The target is a DUF3572 domain-containing protein from Hyphomicrobiales, or one domain of it: MPRTQTAQPDVASLADSCLAYLAENPDELLAFMQFAGFDPDMLRRSVGSSALQHGLVDYFASNESILLALCANTGITPEAFMRVWQRLNPSG

The starting design is a 63-residue minibinder: SEEEKLEILIEAFSEFVSERDAPLFRSLLEALIRKNPDRSVEEIERIAREFMEALDAAERAAQ

This is the structural model for those sequences.
């Protein structure tokens, strides 16, 4: 029941979940950085920034298998995740 | 307090990382602790440290 109370997590909370997942799965780190255009120094400097948050959400939204793994780990539904992504990308 | 204990633990582990890495390492620890309440602090620190090591390796490869 507690996991269904908040159907719409905010971007910052979702990005934190994505970051924790990448930390637990570091083989995905390079793929994320190339996708989002971060080099290692930019990543260090971008902590807490909206650019990093949007990049994380975009990466997970674009990769169904990693999205489903995140959702299984966190209790976030794929539908709720994609609603946040659509808010960030209203034209698609 | 729980928040105070979290800050003390993050501060202690952050002393093992460079000033450049400290903000990211702290954010990783916070996110991992929050998402993994049942994992030991030692395992969470190891996960965060391995992430930073992977980032360092990527930086060296780009040189």
């Amino acid at each position: 029941m507690p996991r269904t109370q908040t159907a719409q997590p905010d971007v910052a909370s979702l990005a934190d979940s994505c970051l924790a997942y990448l930390a637990e799965n570091p083989d995905e780190l390079l793929a994320f950085m190339q996708f989002a255009g971060f080099d290692p120094d930019m990543l260090r400097r971008s902590v807490g920034s909206s650019a990093l948050q949007h990049g994380l959400v975009d990466y997970f939204a674009s990769n169904e298998s990693i999205l489903l793994a995140l959702c299984a780990n966190t209790g976030i539904t794929p539908e709720a995740f994609m609603r946040v992504w659509q808010r960030l990308n209203p034209s698609g | 307090s729980e928040e105070e204990k979290l800050e003390i633990l993050i501060e202690a582990f952050s002393e093992f990382v460079s000033e450049r890495d400290a903000p990211l390492f702290r954010s990783l620890l916070e996110a991992l602790i929050r998402k993994n309440p049942d994992r030991s602090v030692e395992e969470i620190e190891r996960i965060a440290r391995e992430f930073m090591e992977a980032l360092d390796a990527a930086e060296r490869a780009a040189q």

The site is largely helical. Target residues Leu19, Ala20, Ala23, Leu29, Met33, Pro40, Leu43 and Val47 offer a nonpolar surface, accompanied by polar Ser17, acidic Asp16, Glu24 and Asp41, and basic Arg44. The binder meets them mainly with its second and third helices. Every gain, loss or lack of change described here, like every structure, comes from computation rather than measurement. Each variant is made from, and compared with, the best design so far, called the working design.

## Variant 1

In p.Leu32Ala/p.Lys35Gln/p.Glu59Arg, the outgoing leucine rests on target Ala20, Ala23 and Glu24, the lysine hydrogen-bonds to target Ser17, and the glutamate pairs with target Arg44. Predicted affinity decreases sharply, and no reliable binding pose emerges. Lost packing and a positive charge placed near Arg44 could both contribute.

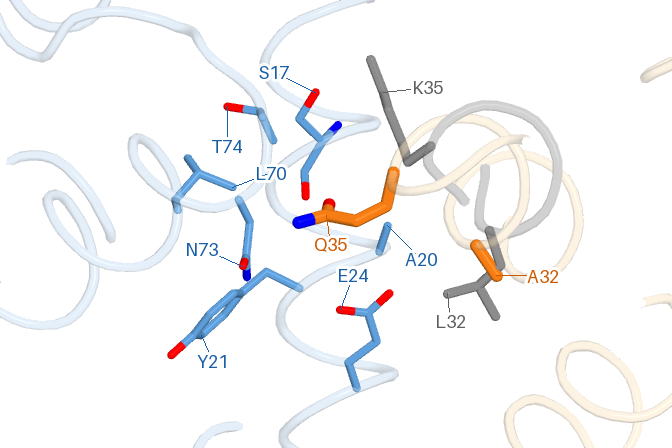
Edits p.Leu32Ala/p.Lys35Gln overlaid on the earlier pose near target Ser17, Ala20 and Glu24, with old side chains gray, new ones orange and target residues blue. Each close-up shows one of several predicted models, with close polar atoms joined by dashes; the text counts only contacts that most of the models share.

## Variant 2

All four residues replaced in p.Arg20Asn/p.Leu24Gln/p.Leu55Val/p.Asp56Gly contact target Arg44, and both leucines also touch target Leu43. The result is a large decrease in predicted affinity. The binder cannot be placed with confidence, perhaps because salt bridges and nonpolar packing are removed from one region together.

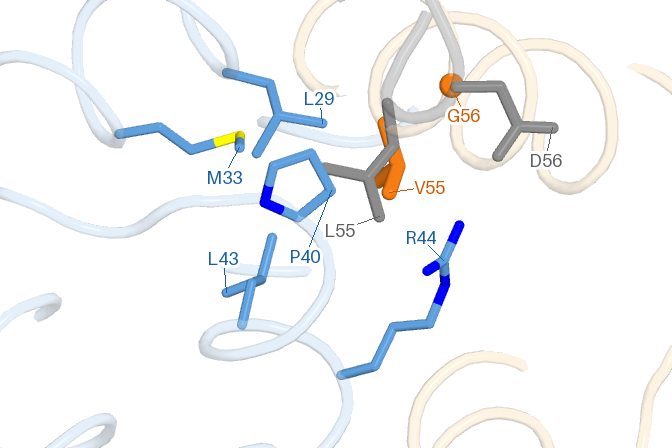
Edits p.Leu55Val/p.Asp56Gly beside target Met33, Pro40, Leu43 and Arg44.

## Variant 3

The edits p.Pro23Tyr/p.Ala31Gly/p.Leu32Phe/p.Leu55Glu replace residues that respectively graze target Val47, touch Asp16, cover Ala20 and Ala23, and sit among Met33, Pro40 and Leu43. Predicted affinity decreases greatly, leaving no trustworthy pose. A carboxylate in nonpolar surroundings and a helix-loosening glycine are plausible causes.

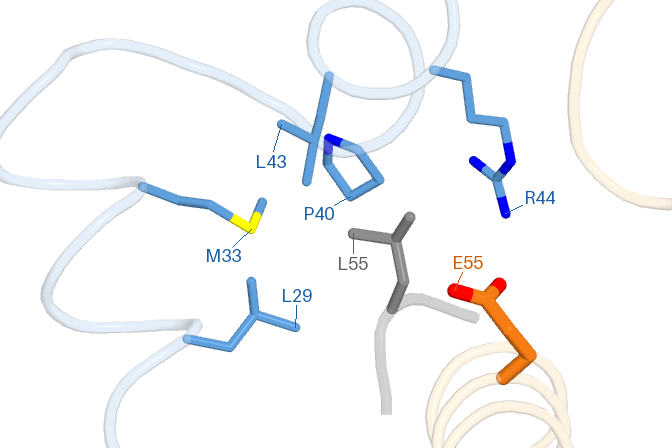
Edit p.Leu55Glu overlaid on the earlier pose near target Met33, Pro40 and Leu43.

## Variant 4

Of the residues changed in p.Glu15Pro/p.Ser27Leu/p.Lys35Asn/p.Ala54Val, the lysine contacts target Ser17 and Ala20, while the glutamate has no stable partner. The serine only brushes target Leu19 and Val47, as the alanine does Pro26 and Leu29.

Predicted affinity increases, and all four edits enter the working design. Binder Leu27 now packs against target Leu19 and Val47, and binder Val54 against target Leu29 and Leu30. The asparagine preserves the hydrogen bond to Ser17, and the proline makes no lasting contact. Turning marginal contacts into nonpolar packing probably helps, although no edit is isolated.

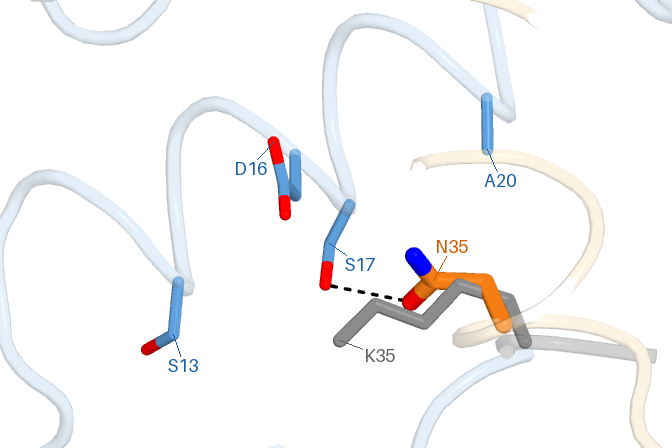
Edit p.Lys35Asn with target Ser13, Asp16, Ser17 and Ala20.

## Variant 5

With p.Asn35Lys/p.Met52Leu/p.Val54Pro, the binder exchanges its partner for target Ser17, a methionine grazing target Arg44, and the valine on target Leu29 and Leu30. A steep decrease in predicted affinity follows, without a dependable pose. Since lysine was accommodated in the starting design, proline's disruption of the third helix is a likelier explanation.

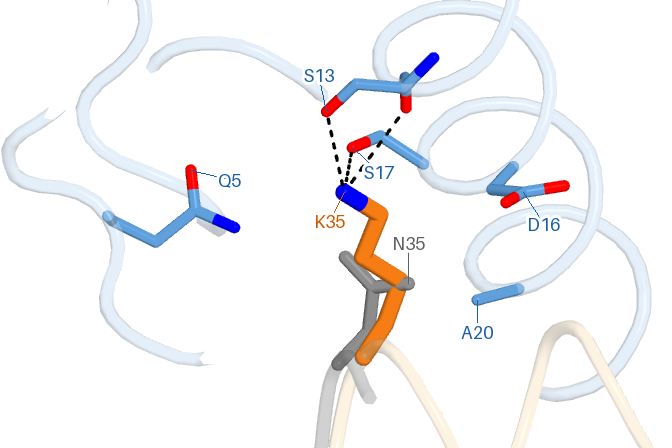
Edit p.Asn35Lys near target Asp16, Ser17 and Ala20.

## Variant 6

Here p.Arg20Pro/p.Leu27Val/p.Leu28Met replaces the arginine paired with target Asp41 and two leucines touching target Leu19. Predicted affinity decreases. The salt bridge disappears, the valine reaches only target Val47, and the methionine lies against target Ala23. Uncovering Leu19 and losing the charge pair may both matter.

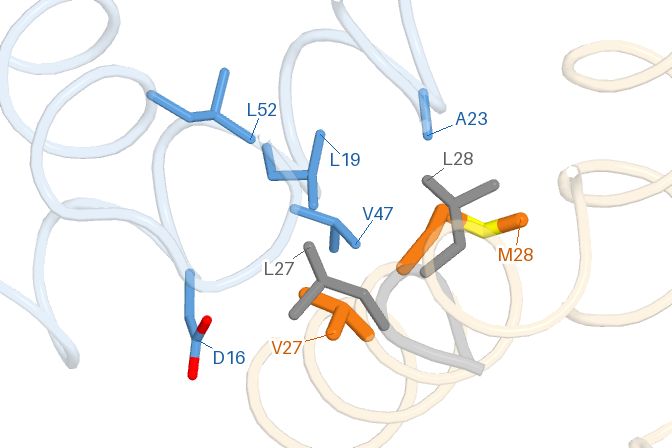
Edits p.Leu27Val/p.Leu28Met with target Leu19, Ala23 and Val47.

## Variant 7

The set p.Arg20Gln/p.Leu55Thr/p.Asp56Asn/p.Ala58Asp alters salt-bridge partners of target Asp41 and Arg44, the leucine on target Met33, Pro40 and Leu43, and an alanine near target Leu30. There is a decrease in predicted affinity. Both bridges are lost, though the asparagine hydrogen-bonds to Arg44, and the threonine retains only Pro40. The new aspartate's contact with Leu30 apparently does not compensate.

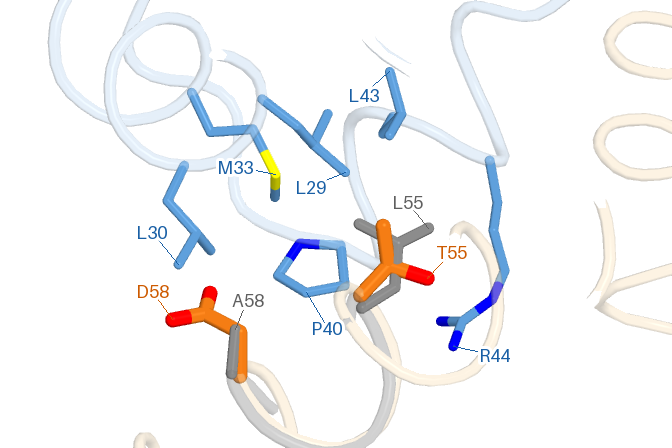
Edits p.Leu55Thr/p.Ala58Asp near target Leu30, Met33, Pro40 and Leu43.

## Variant 8

In p.Leu27Tyr/p.Leu32Tyr/p.Arg39Leu/p.Glu50Ile, the original leucines cover target Leu19, Val47, Ala20 and Ala23, the arginine pairs with target Glu24, and the glutamate skims target Pro26. Predicted affinity decreases markedly. Both tyrosines keep the old contacts, with binder Tyr27 adding target Leu52 and binder Tyr32 hydrogen-bonding to Glu24. However, Glu24 loses its bonds to binder positions 36 and 39. The contacts do not readily explain so large a decrease.

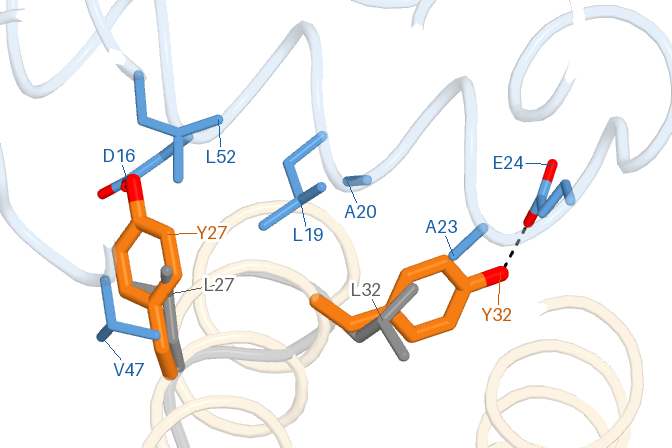
Edits p.Leu27Tyr/p.Leu32Tyr with target Leu19, Glu24, Val47 and Leu52.

## Variant 9

The same two leucines and the glutamate near target Pro26 change in p.Leu27Glu/p.Leu32Glu/p.Glu50Leu. The decrease in predicted affinity is large. The binder adopts a different pose, with neither new glutamate engaged and its Leu50 on target Leu19 and Ala20. This suggests that the patch prefers a nonpolar partner to a carboxylate.

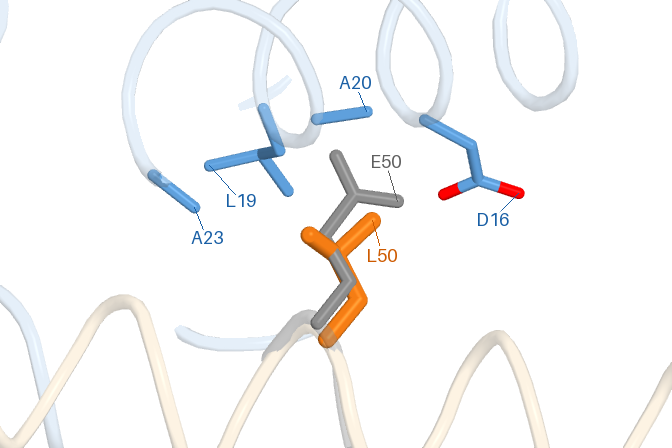
Edit p.Glu50Leu near target Leu19 and Ala20, with the old binder overlaid on the new pose.

## Variant 10

The edits p.Leu32Trp/p.Asn35Tyr/p.Ile47Asn/p.Glu50Ile affect residues that together contact target Ser17, Ala20, Ala23, Glu24 and, faintly, Pro26. Predicted affinity decreases strongly. The aromatic rings and new isoleucine all find contacts, but the tyrosine lacks the hydrogen bond to Ser17, and binder Asn47 scarcely reaches the target. Binder Asn36 loses its bond to Glu24 as the tryptophan gains one. Bulky rings may fit this helix face poorly.

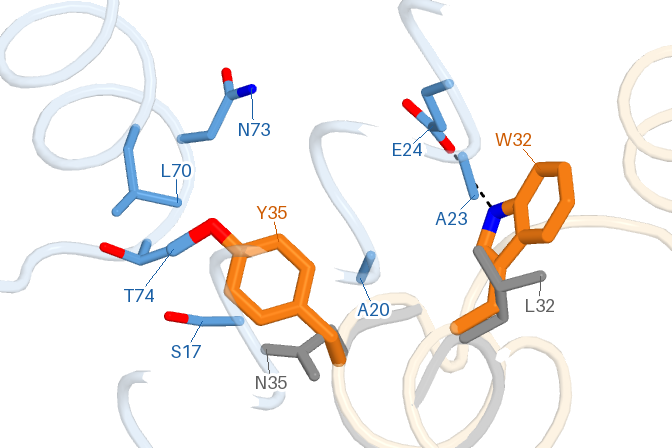
Edits p.Leu32Trp/p.Asn35Tyr beside target Ser17, Ala20, Glu24 and Thr74.

## Variant 11

Besides the glutamate near target Pro26, p.Glu50Arg/p.Phe51His/p.Leu55Tyr replaces the phenylalanine on target Leu19, Ala23, Leu29 and Leu43, and the leucine on target Met33, Pro40 and Leu43. Predicted affinity shows a large decrease. The histidine keeps only Ala23 and Leu29, and the tyrosine only Pro40, whose backbone it hydrogen-bonds. These more polar rings seem poorly suited to the hydrophobic surface.

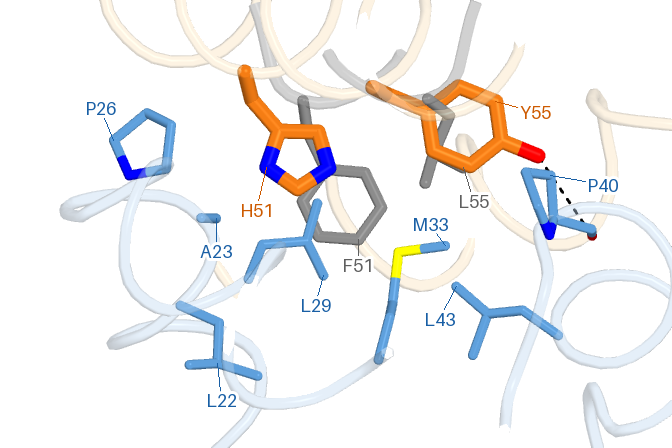
Edits p.Phe51His/p.Leu55Tyr with target Ala23, Leu29, Pro40 and Leu43.

## Variant 12

In p.Arg34Glu/p.Arg39Leu/p.Leu55Val, the outgoing arginines pair with target Asp16 and Glu24, and the leucine touches target Met33, Pro40 and Leu43. Predicted affinity is essentially unchanged, and the working design stays. Both salt bridges vanish, the glutamate sits near like-charged Asp16, and the valine touches only Pro40. The contacts do not explain this tolerance, but these two bridges appear dispensable.

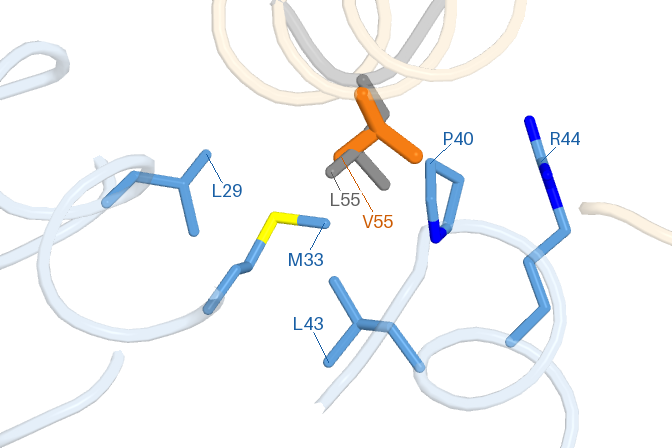
Edit p.Leu55Val near target Met33, Pro40 and Leu43.

## Variant 13

The residues replaced in p.Pro23Ala/p.Leu27Glu/p.Ala31Lys jointly cover target Val47, Leu19 and Asp16. Predicted affinity decreases. Although the lysine forms a salt bridge with Asp16, neither it nor the glutamate packs against Leu19, and the alanine hardly reaches Val47. An added charge pair seems a poor exchange for nonpolar coverage.

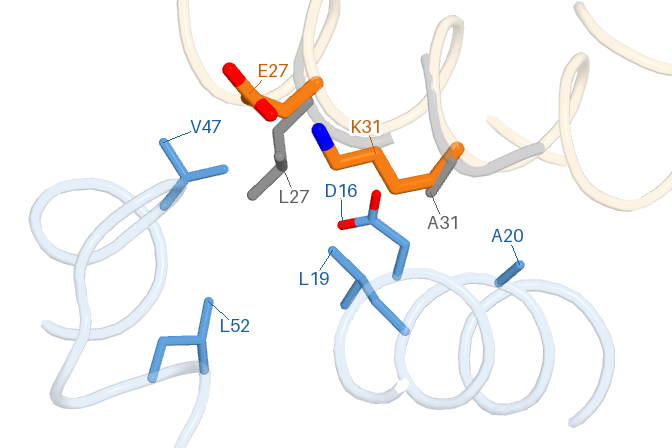
Edits p.Leu27Glu/p.Ala31Lys with target Asp16, Leu19 and Val47.

## Variant 14

The set p.Asp21Glu/p.Asn35Asp/p.Val54Ala/p.Ala58Glu changes a salt-bridge partner of target Arg44, the asparagine bonded to target Ser17, the valine on target Leu29 and Leu30, and an alanine grazing Leu30. Predicted affinity holds about level, and the edits are not kept. The bridge and the valine's packing are lost, but binder Asp35 still bonds to Ser17 and binder Glu58 leans on Leu30. Gains and losses may offset each other.

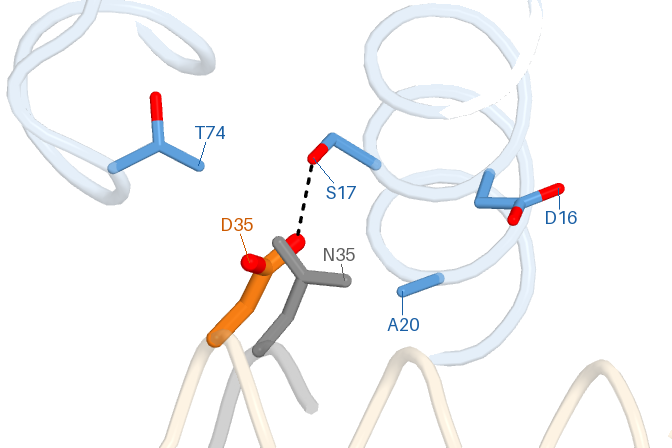
Edit p.Asn35Asp beside target Asp16, Ser17 and Ala20.

## Variant 15

In p.Leu24Glu/p.Ala31Asn/p.Leu32Met, the first leucine lies on target Leu43, Arg44 and Val47, while the other two residues span target Asp16, Leu19, Ala20 and Ala23. Predicted affinity decreases severely, and the pose becomes uncertain. Burying a charge at binder position 24 is a plausible cause, consistent with the polar replacement there in variant 2.

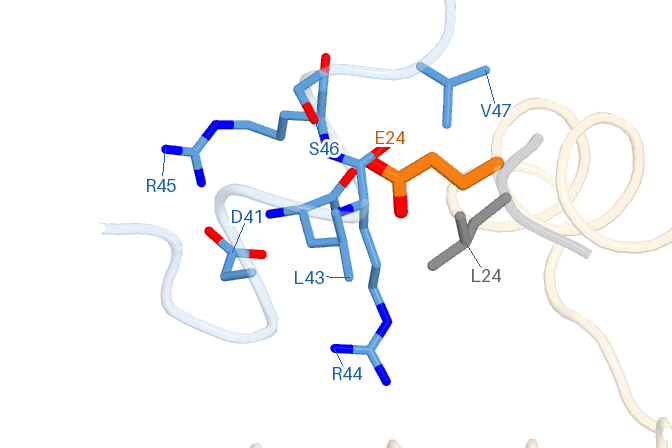
Edit p.Leu24Glu overlaid on the earlier pose near target Leu43, Arg44 and Val47.

## Variant 16

The edits p.Phe51Leu/p.Leu55Trp/p.Glu59Asp fall on successive turns of the binder's third helix. The phenylalanine contacts target Leu19, Ala23, Leu29 and Leu43, and the leucine target Met33, Pro40 and Leu43. The glutamate pairs with target Arg44 but lies near acidic target Asp41.

Predicted affinity increases greatly, and this variant becomes the working design. Binder Trp55 spans target Met33, Pro40, Leu43 and Arg44, while binder Leu51 settles on target Ala23 and Pro26. The shorter aspartate keeps the salt bridge without the close approach to Asp41. Plausibly, the smaller residue at 51 makes room for the broad indole ring while charge repulsion eases, but the contributions cannot be separated.

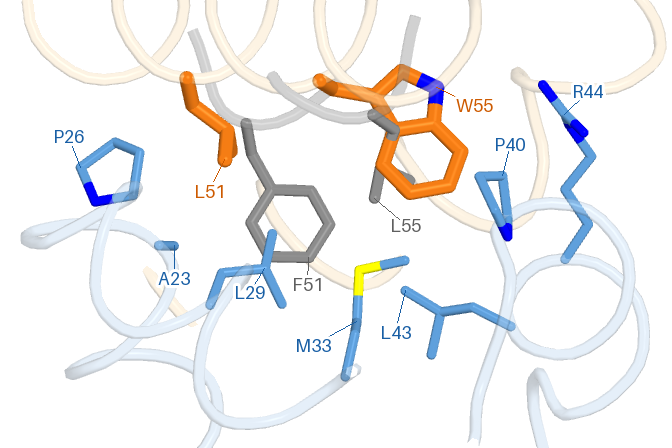
Edits p.Phe51Leu/p.Leu55Trp with target Ala23, Pro26, Met33, Pro40, Leu43 and Arg44.

## Variant 17

Among the residues replaced in p.Ile8Arg/p.Ala48Met/p.Glu50Lys, the glutamate brushes target Pro26, and the others have no persistent target contact. Predicted affinity remains about the same, so the working design is retained. The new side chains are equally peripheral, which probably explains the neutral result.

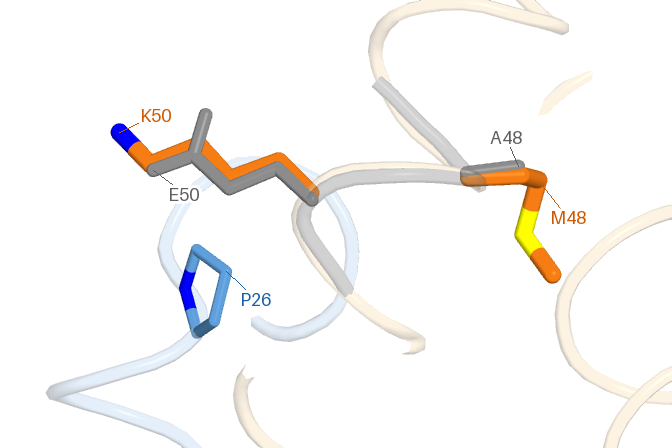
Edits p.Ala48Met/p.Glu50Lys with target Pro26.

## What the target favors

The best design overall is variant 16: SEEEKLEILIEAFSPFVSERDAPLFRLLLEALIRNNPDRSVEEIERIARELMEVWDAADRAAQ

It carries p.Glu15Pro/p.Ser27Leu/p.Lys35Asn/p.Phe51Leu/p.Ala54Val/p.Leu55Trp/p.Glu59Asp. Its interface is modelled with confidence, and its predicted affinity is far above that of the starting design.

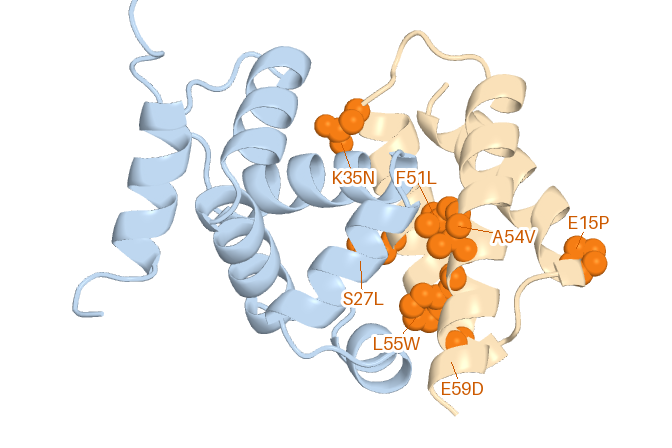
The final complex, with the target pale blue, the binder pale orange and side chains that differ from the start as orange spheres.

The predictions favor a nonpolar face spread over two binder helices. On the second, Leu24, Leu27, Ala31 and Leu32 supply aliphatic cover for target Leu43, Val47, Leu19, Ala20 and Ala23. On the third, they favor Trp55 over target Met33, Pro40 and Leu43, in combination with binder Leu51 and Asp59. Binder Val54 adds packing on target Pro26 and Leu30, although alanine is tolerated there in one combination.

Polar partners surround this face. Binder Asp21 and Asp59 pair with target Arg44, and binder Arg20 with target Asp41, while binder Asn35 and Asn36 hydrogen-bond to target Asp16 and Glu24. Some salt bridges, notably those from binder positions 34 and 39, appear expendable.

Because edits always come in groups, the cautions are inferences. The predictions disfavor acidic residues at binder positions 24, 27, 32 and 55, aromatic rings at 32, histidine at 51 together with tyrosine at 55, and proline within the contacting stretch of the third helix.